# Side-chain replacements in a minibinder against a Polyporaceae APH domain-containing protein

The target, an APH domain-containing protein from Polyporaceae, or possibly one domain of it: MPSSPSNTKAKPPAKLRIQPLPRFPDIVLALNVIDTDPPRFHWYLFVPNADATADAHLDVQPGLKMHATTDYSPSETDRRWCFDATPTTLATDEGGLAAAATVGRLKPDSGSDDGRGARSQDALREMLARIPVDVVPEADKGREPKFTCRVWVREALRRMHEAGLRGLPGRGRAGGGDVALWGRGGEGDRG

The starting minibinder, 63 residues long: MERFPYEKESPNADKEAEKKVEELKKEGFKVELLEHYARIGGKDYVFYLVLTDDDIWLFYKKI

In silico complex, binder last:
Amino acid sequence: MPSSPSNTKAKPPAKLRIQPLPRFPDIVLALNVIDTDPPRFHWYLFVPNADATADAHLDVQPGLKMHATTDYSPSETDRRWCFDATPTTLATDEGGLAAAATVGRLKPDSGSDDGRGARSQDALREMLARIPVDVVPEADKGREPKFTCRVWVREALRRMHEAGLRGLPGRGRAGGGDVALWGRGGEGDRG
Amino acid sequence: MERFPYEKESPNADKEAEKKVEELKKEGFKVELLEHYARIGGKDYVFYLVLTDDDIWLFYKKI
């Protein structure tokens, strides 16, 4: 009775979940759906709150969203980019979350109790707030025709790399899990 | 009509992501490929994120 032969292919999960969601001190890239035909995504960075309890559901993670946005523009005909840092909740069933991936980690605060990154989080926020908005970075010229939330994120990734907050993750296959971006090569550092 | 060359829907997203990985490795980058699943608007998608130390590409498809 070979009912349906085992197409043991990588079937997608039955539920709409990015599991497990990253936790502090990860720096997370997240994509929310903003249009469906064709699909379009808003790109932003997210840092989970350090105080998330062990009882928090894996599908819900409060934290800080940081992004470039035009949501505060004066009108539809006067769209202006700005940096925004807003508390939010990362949830697979809310806001159309399409993907989330750890792209960095906060460094421990001095005195180095690894659960306490408040100063490092503030330093990241201040660094990212200095990214010029509405300006295509030199590294993107010829590749991006105009400034967008994705262009902002790409510049953020470059600055995080220069600050030592990035490292290529290991061999993550499913999202979430132990997607540590700590590189320990010890060479190739050109910064 | 590629409006966003670093963000692309394709029925062959897996092969396109793997091709990008190989191109970047030939250019000397360390590269990671992440595979992610999500359900959006009642439809299942797979996302392939290609990462270097300072850049990222997204390929995705409906399953």
């Amino acid at each position: 009775m070979p009912s349906s032969p085992s197409n043991t292919k990588a079937k997608p999960p039955a539920k709409l979940r990015i599991q497990p969601l990253p936790r502090f001190p990860d720096i997370v890239l997240a994509l929310n759906v903003i249009d469906t035909d064709p699909p379009r995504f808003h790109w932003y960075l997210f840092v989970p709150n350090a105080d998330a309890t062990a009882d928090a559901h894996l599908d819900v993670q409060p934290g800080l969203k940081m992004h470039a946005t035009t949501d505060y523009s004066p009108s539809e005909t006067d769209r202006r980019w700005c940096f925004d840092a807003t508390p939010t909740t990362l949830a697979t069933d809310e806001g159309g979350l399409a993907a989330a991936a750890t792209v960095g980690r906060l460094k421990p605060d001095s005195g180095s109790d690894d659960g306490r990154g408040a100063r490092s989080q503030d330093a990241l926020r201040e660094m990212l707030a200095r990214i010029p908005v509405d300006v295509v970075p030199e590294a993107d010229k010829g590749r991006e025709p105009k400034f967008t939330c994705r262009v902002w994120v790409r510049e953020a990734l470059r600055r995080m790399h220069e600050a030592g907050l990035r490292g290529l993750p290991g061999r993550g296959r499913a999202g979430g899990g132990d997607v540590a971006l700590w590189g320990r090569g010890g060479e190739g550092d050109r910064g | 009509m590629e409006r966003f060359p670093y963000e692309k829907e394709s029925p062959n997203a897996d092969k396109e992501a793997e091709k990008k990985v190989e191109e970047l490795k030939k250019e000397g980058f360390k590269v990671e490929l992440l595979e992610h699943y999500a359900r959006i608007g009642g439809k299942d998608y797979v996302f392939y994120l290609v990462l270097t130390d300072d850049d990222i590409w997204l390929f995705y498809k409906k399953i």

The site centres on a hydrophobic stretch of target strands bearing L29, F41, W43, A98 and A99, bordered by helical residues R150, R154, L157, R158 and H161. The binder meets it with its strands and loops. All effects on binding are estimated from computed structures, and none has been tested experimentally. Each variant is built on, and compared with, the best design so far, called the baseline.

## E7N

Binder E7, in the first strand, touches target F41, hydrogen-bonds to W43 and forms a salt bridge with R150. With asparagine here, predicted binding is reduced. N7 keeps only the F41 contact, probably because a shorter, neutral side chain can neither reach W43 nor balance the arginine's charge.

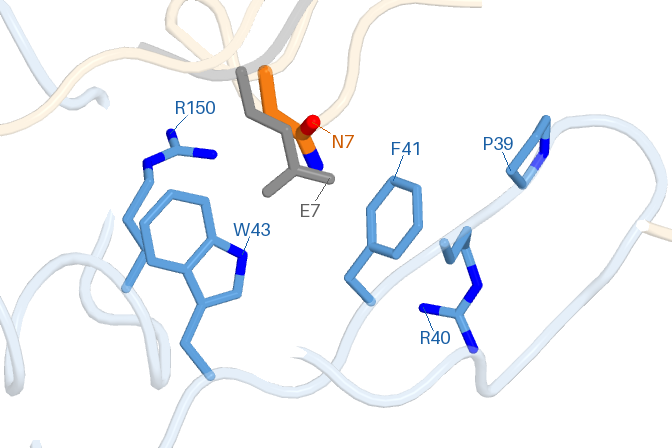
E7N, with the old side chain in gray, the new one in orange, and target residues including F41, W43 and R150 in blue. Here and below, any dashes link polar atoms that lie close in one sampled model; the description keeps to bonds found in a majority of the models.

## I56V

In the binder's fourth strand, I56 rests against target L29, W43 and L157. Valine is expected to enhance affinity and enters the baseline. V56 keeps W43 and L157 but leaves L29, and the binder shifts, bringing its Y37 against target K15. Removing a methyl group may let the strands settle more comfortably.

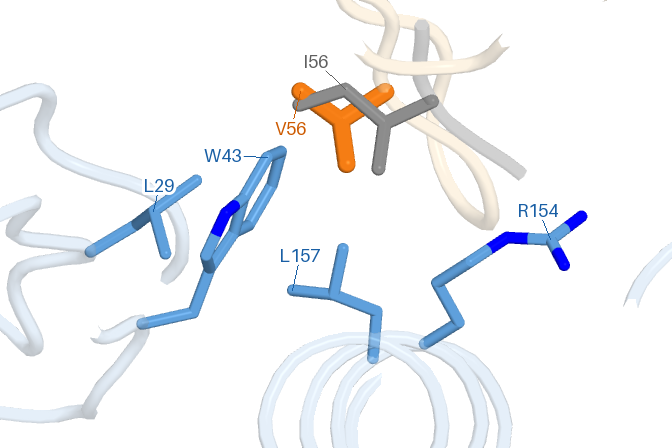
I56V among target L29, W43, R154 and L157.

## E7I

Isoleucine replaces binder E7, the polar partner of target W43 and R150. The variant underperforms in silico. I7 touches both residues without hydrogen bonding or charge pairing, and binder L58 loses target W43. Nonpolar contact seems a poor substitute for the carboxylate.

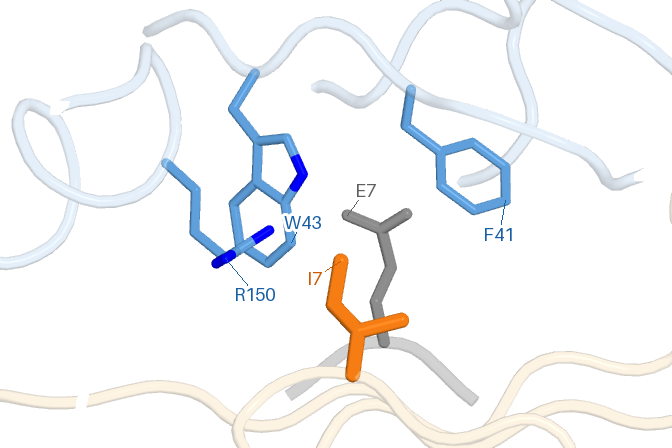
E7I beside target F41, W43 and R150.

## F47W

Binder F47, in the third strand, lies against target F41 and A98. Tryptophan is expected to reduce affinity. W47 has the same partners, but binder H36, Y37 and A38 lose target I18, K15 and A98, respectively. The larger ring may prop the neighbouring strand away from the surface.

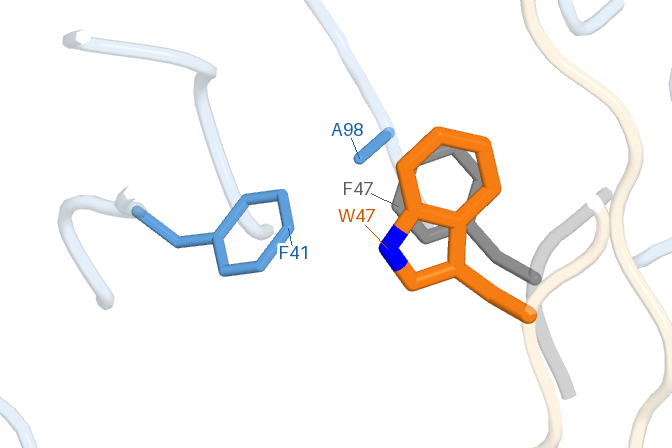
F47W with target F41 and A98.

## E7I, K30E and V31W

The replacement of binder E7, partner of target W43 and R150, now comes with two loop changes. Binder K30 only grazes target V179 and G183, and binder V31 makes no lasting contact. By the model, this combination is less likely to bind. E30 meets target P169, W31 finds no steady partner, and I7 again lacks the polar bonds. E7I alone could explain the decline, so the loop replacements cannot be judged.

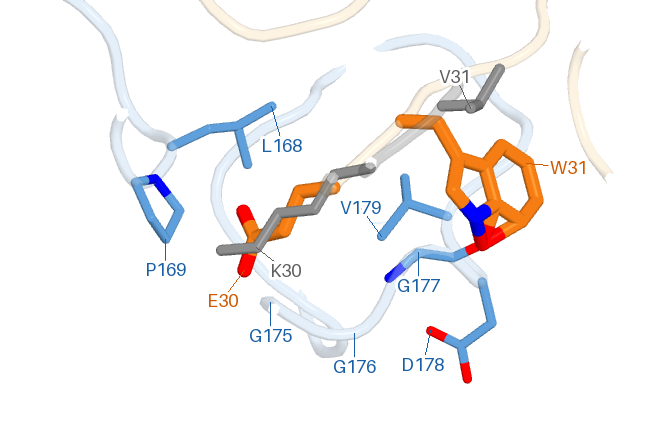
K30E and V31W near target L168, P169 and V179.

## D53R

Binder loop residue D53 contacts target H161 and R171, and its backbone hydrogen-bonds to R166. Arginine reduces predicted binding. R53 retains H161 and the backbone bond but loses R171. A long, positive side chain is plausibly unwelcome among these target arginines.

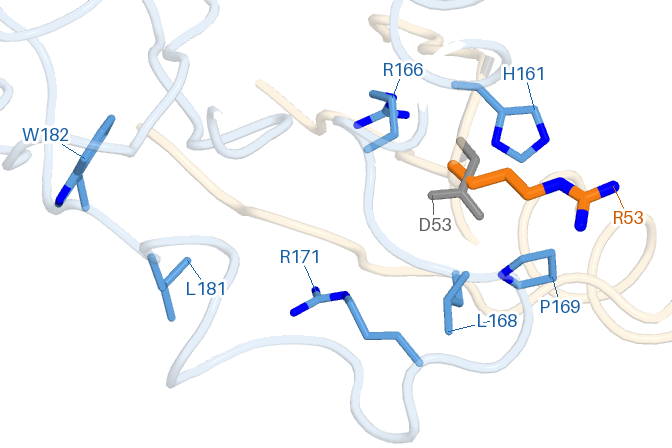
D53R with target H161, R166 and R171.

## E7Y, E23H and E35Y

Of these binder glutamates, only E7 steadily engages the target, at F41, W43 and R150; E23 is in the helix and E35 in the second strand. The variant underperforms the baseline in silico. Y7 leans on target F41 and R150, Y35 reaches target V179, and H23 stays free. Losing the polar bonds of E7 is again a likely cause, though it is not isolated here.

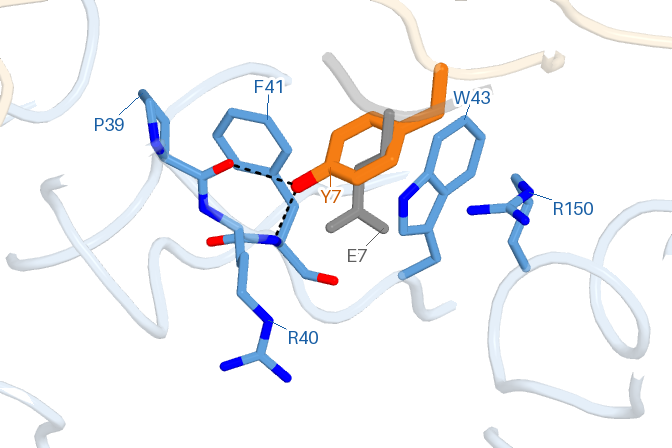
E7Y beside target F41, W43 and R150.

## T52W

Binder T52, ending the third strand, hydrogen-bonds through its backbone to target R166. With tryptophan, predicted binding is essentially unchanged, and threonine stays. W52 makes the same bond, which suggests that the main chain does the work here.

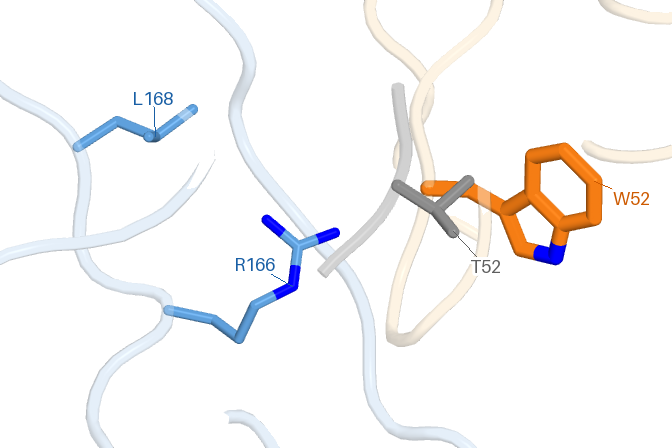
T52W near target R166 and L168.

## F47L

Leucine replaces binder F47 against target F41 and A98. Predicted binding is greatly improved, and F47L joins I56V in the baseline. L47 keeps both partners while the binder repositions: its E32 reaches target L168, its I40 meets target P39, and its D53 hydrogen-bonds to the L168 backbone. Together with the tryptophan result, this suggests that space is tight and a smaller hydrophobic side chain lets the wider interface close.

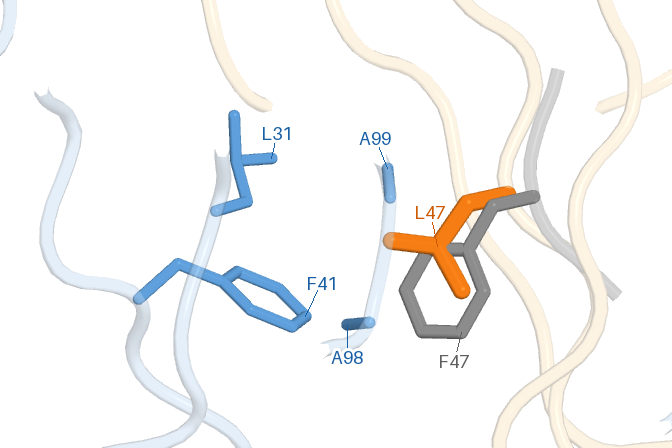
F47L among target L31, F41, A98 and A99.

## D53N

Binder D53 now touches target H161 and W182 and bonds to R166 and L168. Asparagine makes little difference in silico and is not kept. N53 loses W182 and the L168 bond, while binder D54 gains a hydrogen bond to target H161. The negative charge appears dispensable, even though arginine is disfavored.

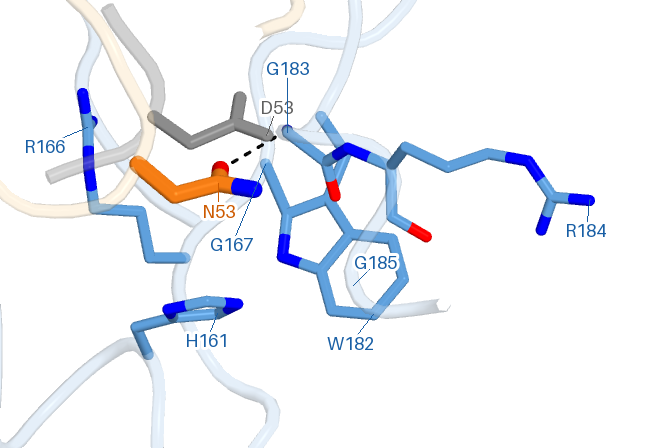
D53N with target H161, R166 and W182.

## D54S

Next along the binder loop, D54 sits against target R158 and H161. Serine leaves expected affinity about the same, so the baseline stands. S54 keeps only R158, suggesting that this position's contact with H161 contributes little.

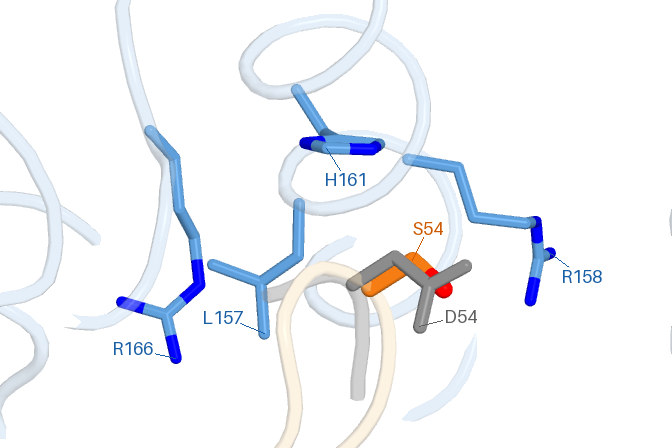
D54S beside target R158 and H161.

## H36I

Binder H36, in the second strand, touches target I18 and A99 and hydrogen-bonds to the A100 backbone. The isoleucine variant performs comparably in silico and is set aside. I36 holds A99 and exchanges the other contacts for target A174 and G175, perhaps an even trade.

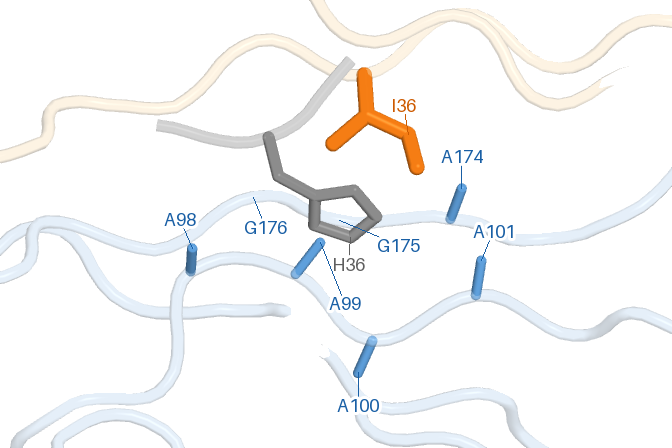
H36I near target A99, A100, A174 and G175.

## E32F

Earlier in the same binder strand, E32 lies against target L168. Phenylalanine brings no clear change in predicted binding and is not adopted. F32 adds target P169, but binder D53 loses its bond to the L168 backbone, possibly cancelling any gain.

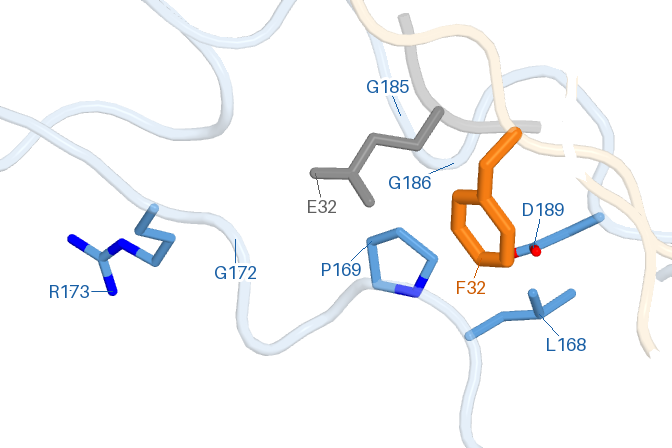
E32F with target L168 and P169.

## Y37W

Binder Y37 reaches from the second strand to target loop residues K15 and L16. By the model, the tryptophan variant is about as likely to bind, and tyrosine remains. W37 touches target P12 instead, and binder Y60 loses its bond to the target P39 backbone. The target's N-terminal loop may be adaptable enough to accept either ring.

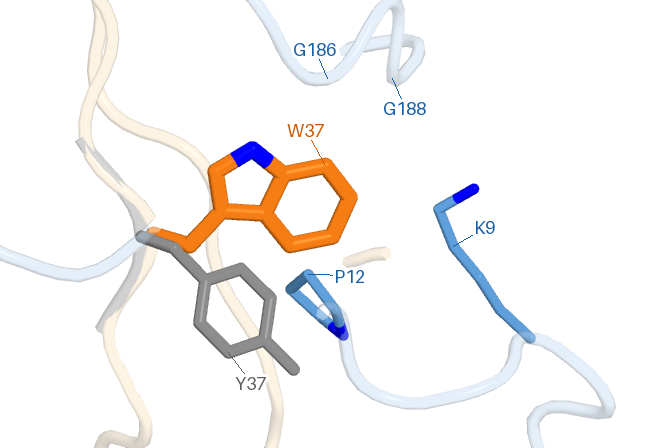
Y37W near target K9 and P12, with the old binder laid onto the new pose.

## R3G, K20L and H36F

Binder loop residue R3 only brushes target G142, and K20 in the binder helix has no steady partner. Binder H36 engages target I18, A99 and the A100 backbone. This variant outperforms the baseline in silico, and all three replacements carry forward.

F36 spreads over target I18, A99, A100 and A101, whereas G3 merely skims target R143 and L20 remains uninvolved. Binder D55 loses its salt bridge to target R143, and binder Y60 its bond to target P39. A flat, nonpolar ring on an alanine-rich patch is an attractive explanation, but no variant tests H36F alone.

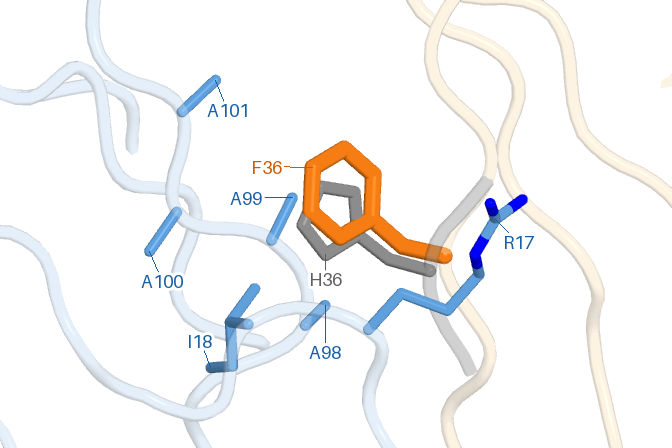
H36F with target I18, A99, A100 and A101.

## E9R, E27Q and K61M

Binder E9 makes glancing contact with target P38 and P39, while binder E27 in the helix and K61 in the last strand have no persistent partners. Predicted binding holds level, and none of the replacements is kept. The new side chains stay equally peripheral, which probably explains why the charge changes are tolerated.

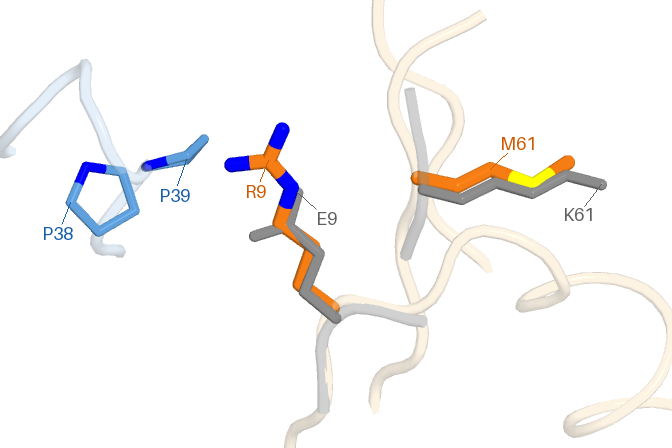
E9R and K61M with target P38 and P39.

## E35K, F36Q and D53N

Binder E35 scarcely reaches target R17, F36 covers target I18 and the alanine patch, and D53 engages target H161, R166 and L168. Expected affinity is about unchanged, so the baseline stays. K35 has no steady contact, Q36 touches target A99 and bonds to the A100 backbone, and N53 keeps its bonds while nestling against target G167 and L168. These gains may offset the missing ring, or the ring may matter less than its contacts suggest.

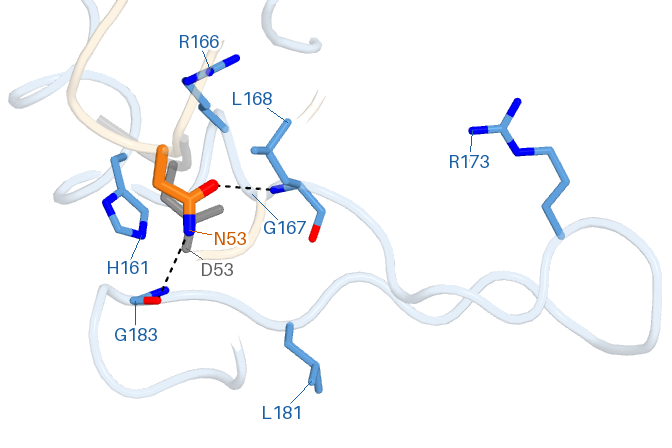
D53N among target H161, R166, G167 and L168.

## G3W

Binder G3 makes only marginal contact with target R143. Tryptophan performs much the same in silico, and glycine is retained. W3 is just as loosely engaged, so this position seems to offer little for a large side chain to grip.

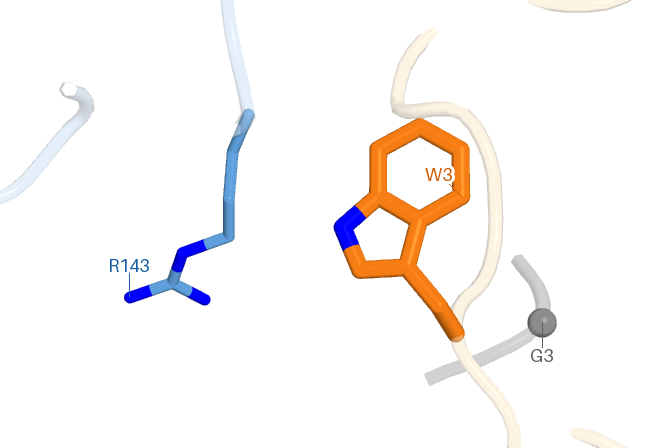
G3W near target R143.

## R3G, K20L, H36F, F47L and I56V together

The best design overall carries these five replacements: MEGFPYEKESPNADKEAEKLVEELKKEGFKVELLEFYARIGGKDYVLYLVLTDDDVWLFYKKI

Its predicted binding is greatly improved over the start, and its interface is modelled with confidence.

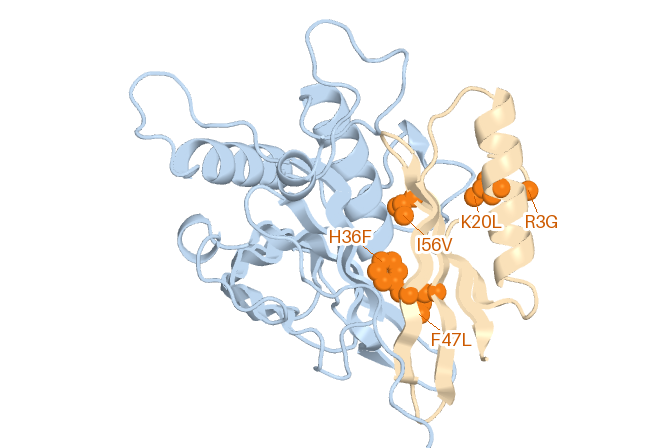
The whole final complex, with the target in pale blue, the binder in pale orange and the side chains that differ from the start as orange spheres.

The predictions favor modest aliphatic side chains in the core: leucine at binder position 47 against target F41, and valine at 56 against target W43 and L157. Binder I40, L58 and Y60 complete this hydrophobic surface, though they are never varied. Phenylalanine at binder position 36 fits the target's alanine patch, with less certain benefit.

Beside the core, the models prefer glutamate at binder position 7, bonded to target W43 and R150. Binder D55, also unvaried, pairs with target R154. Binder positions 52 and 53 hold target R166 through the backbone, and 53 accepts either aspartate or asparagine.

The predictions argue against replacing binder E7, placing an aromatic ring at 47, or putting arginine at 53. Extra aromatic bulk at binder positions 3, 32, 37 and 52 brings no expected gain.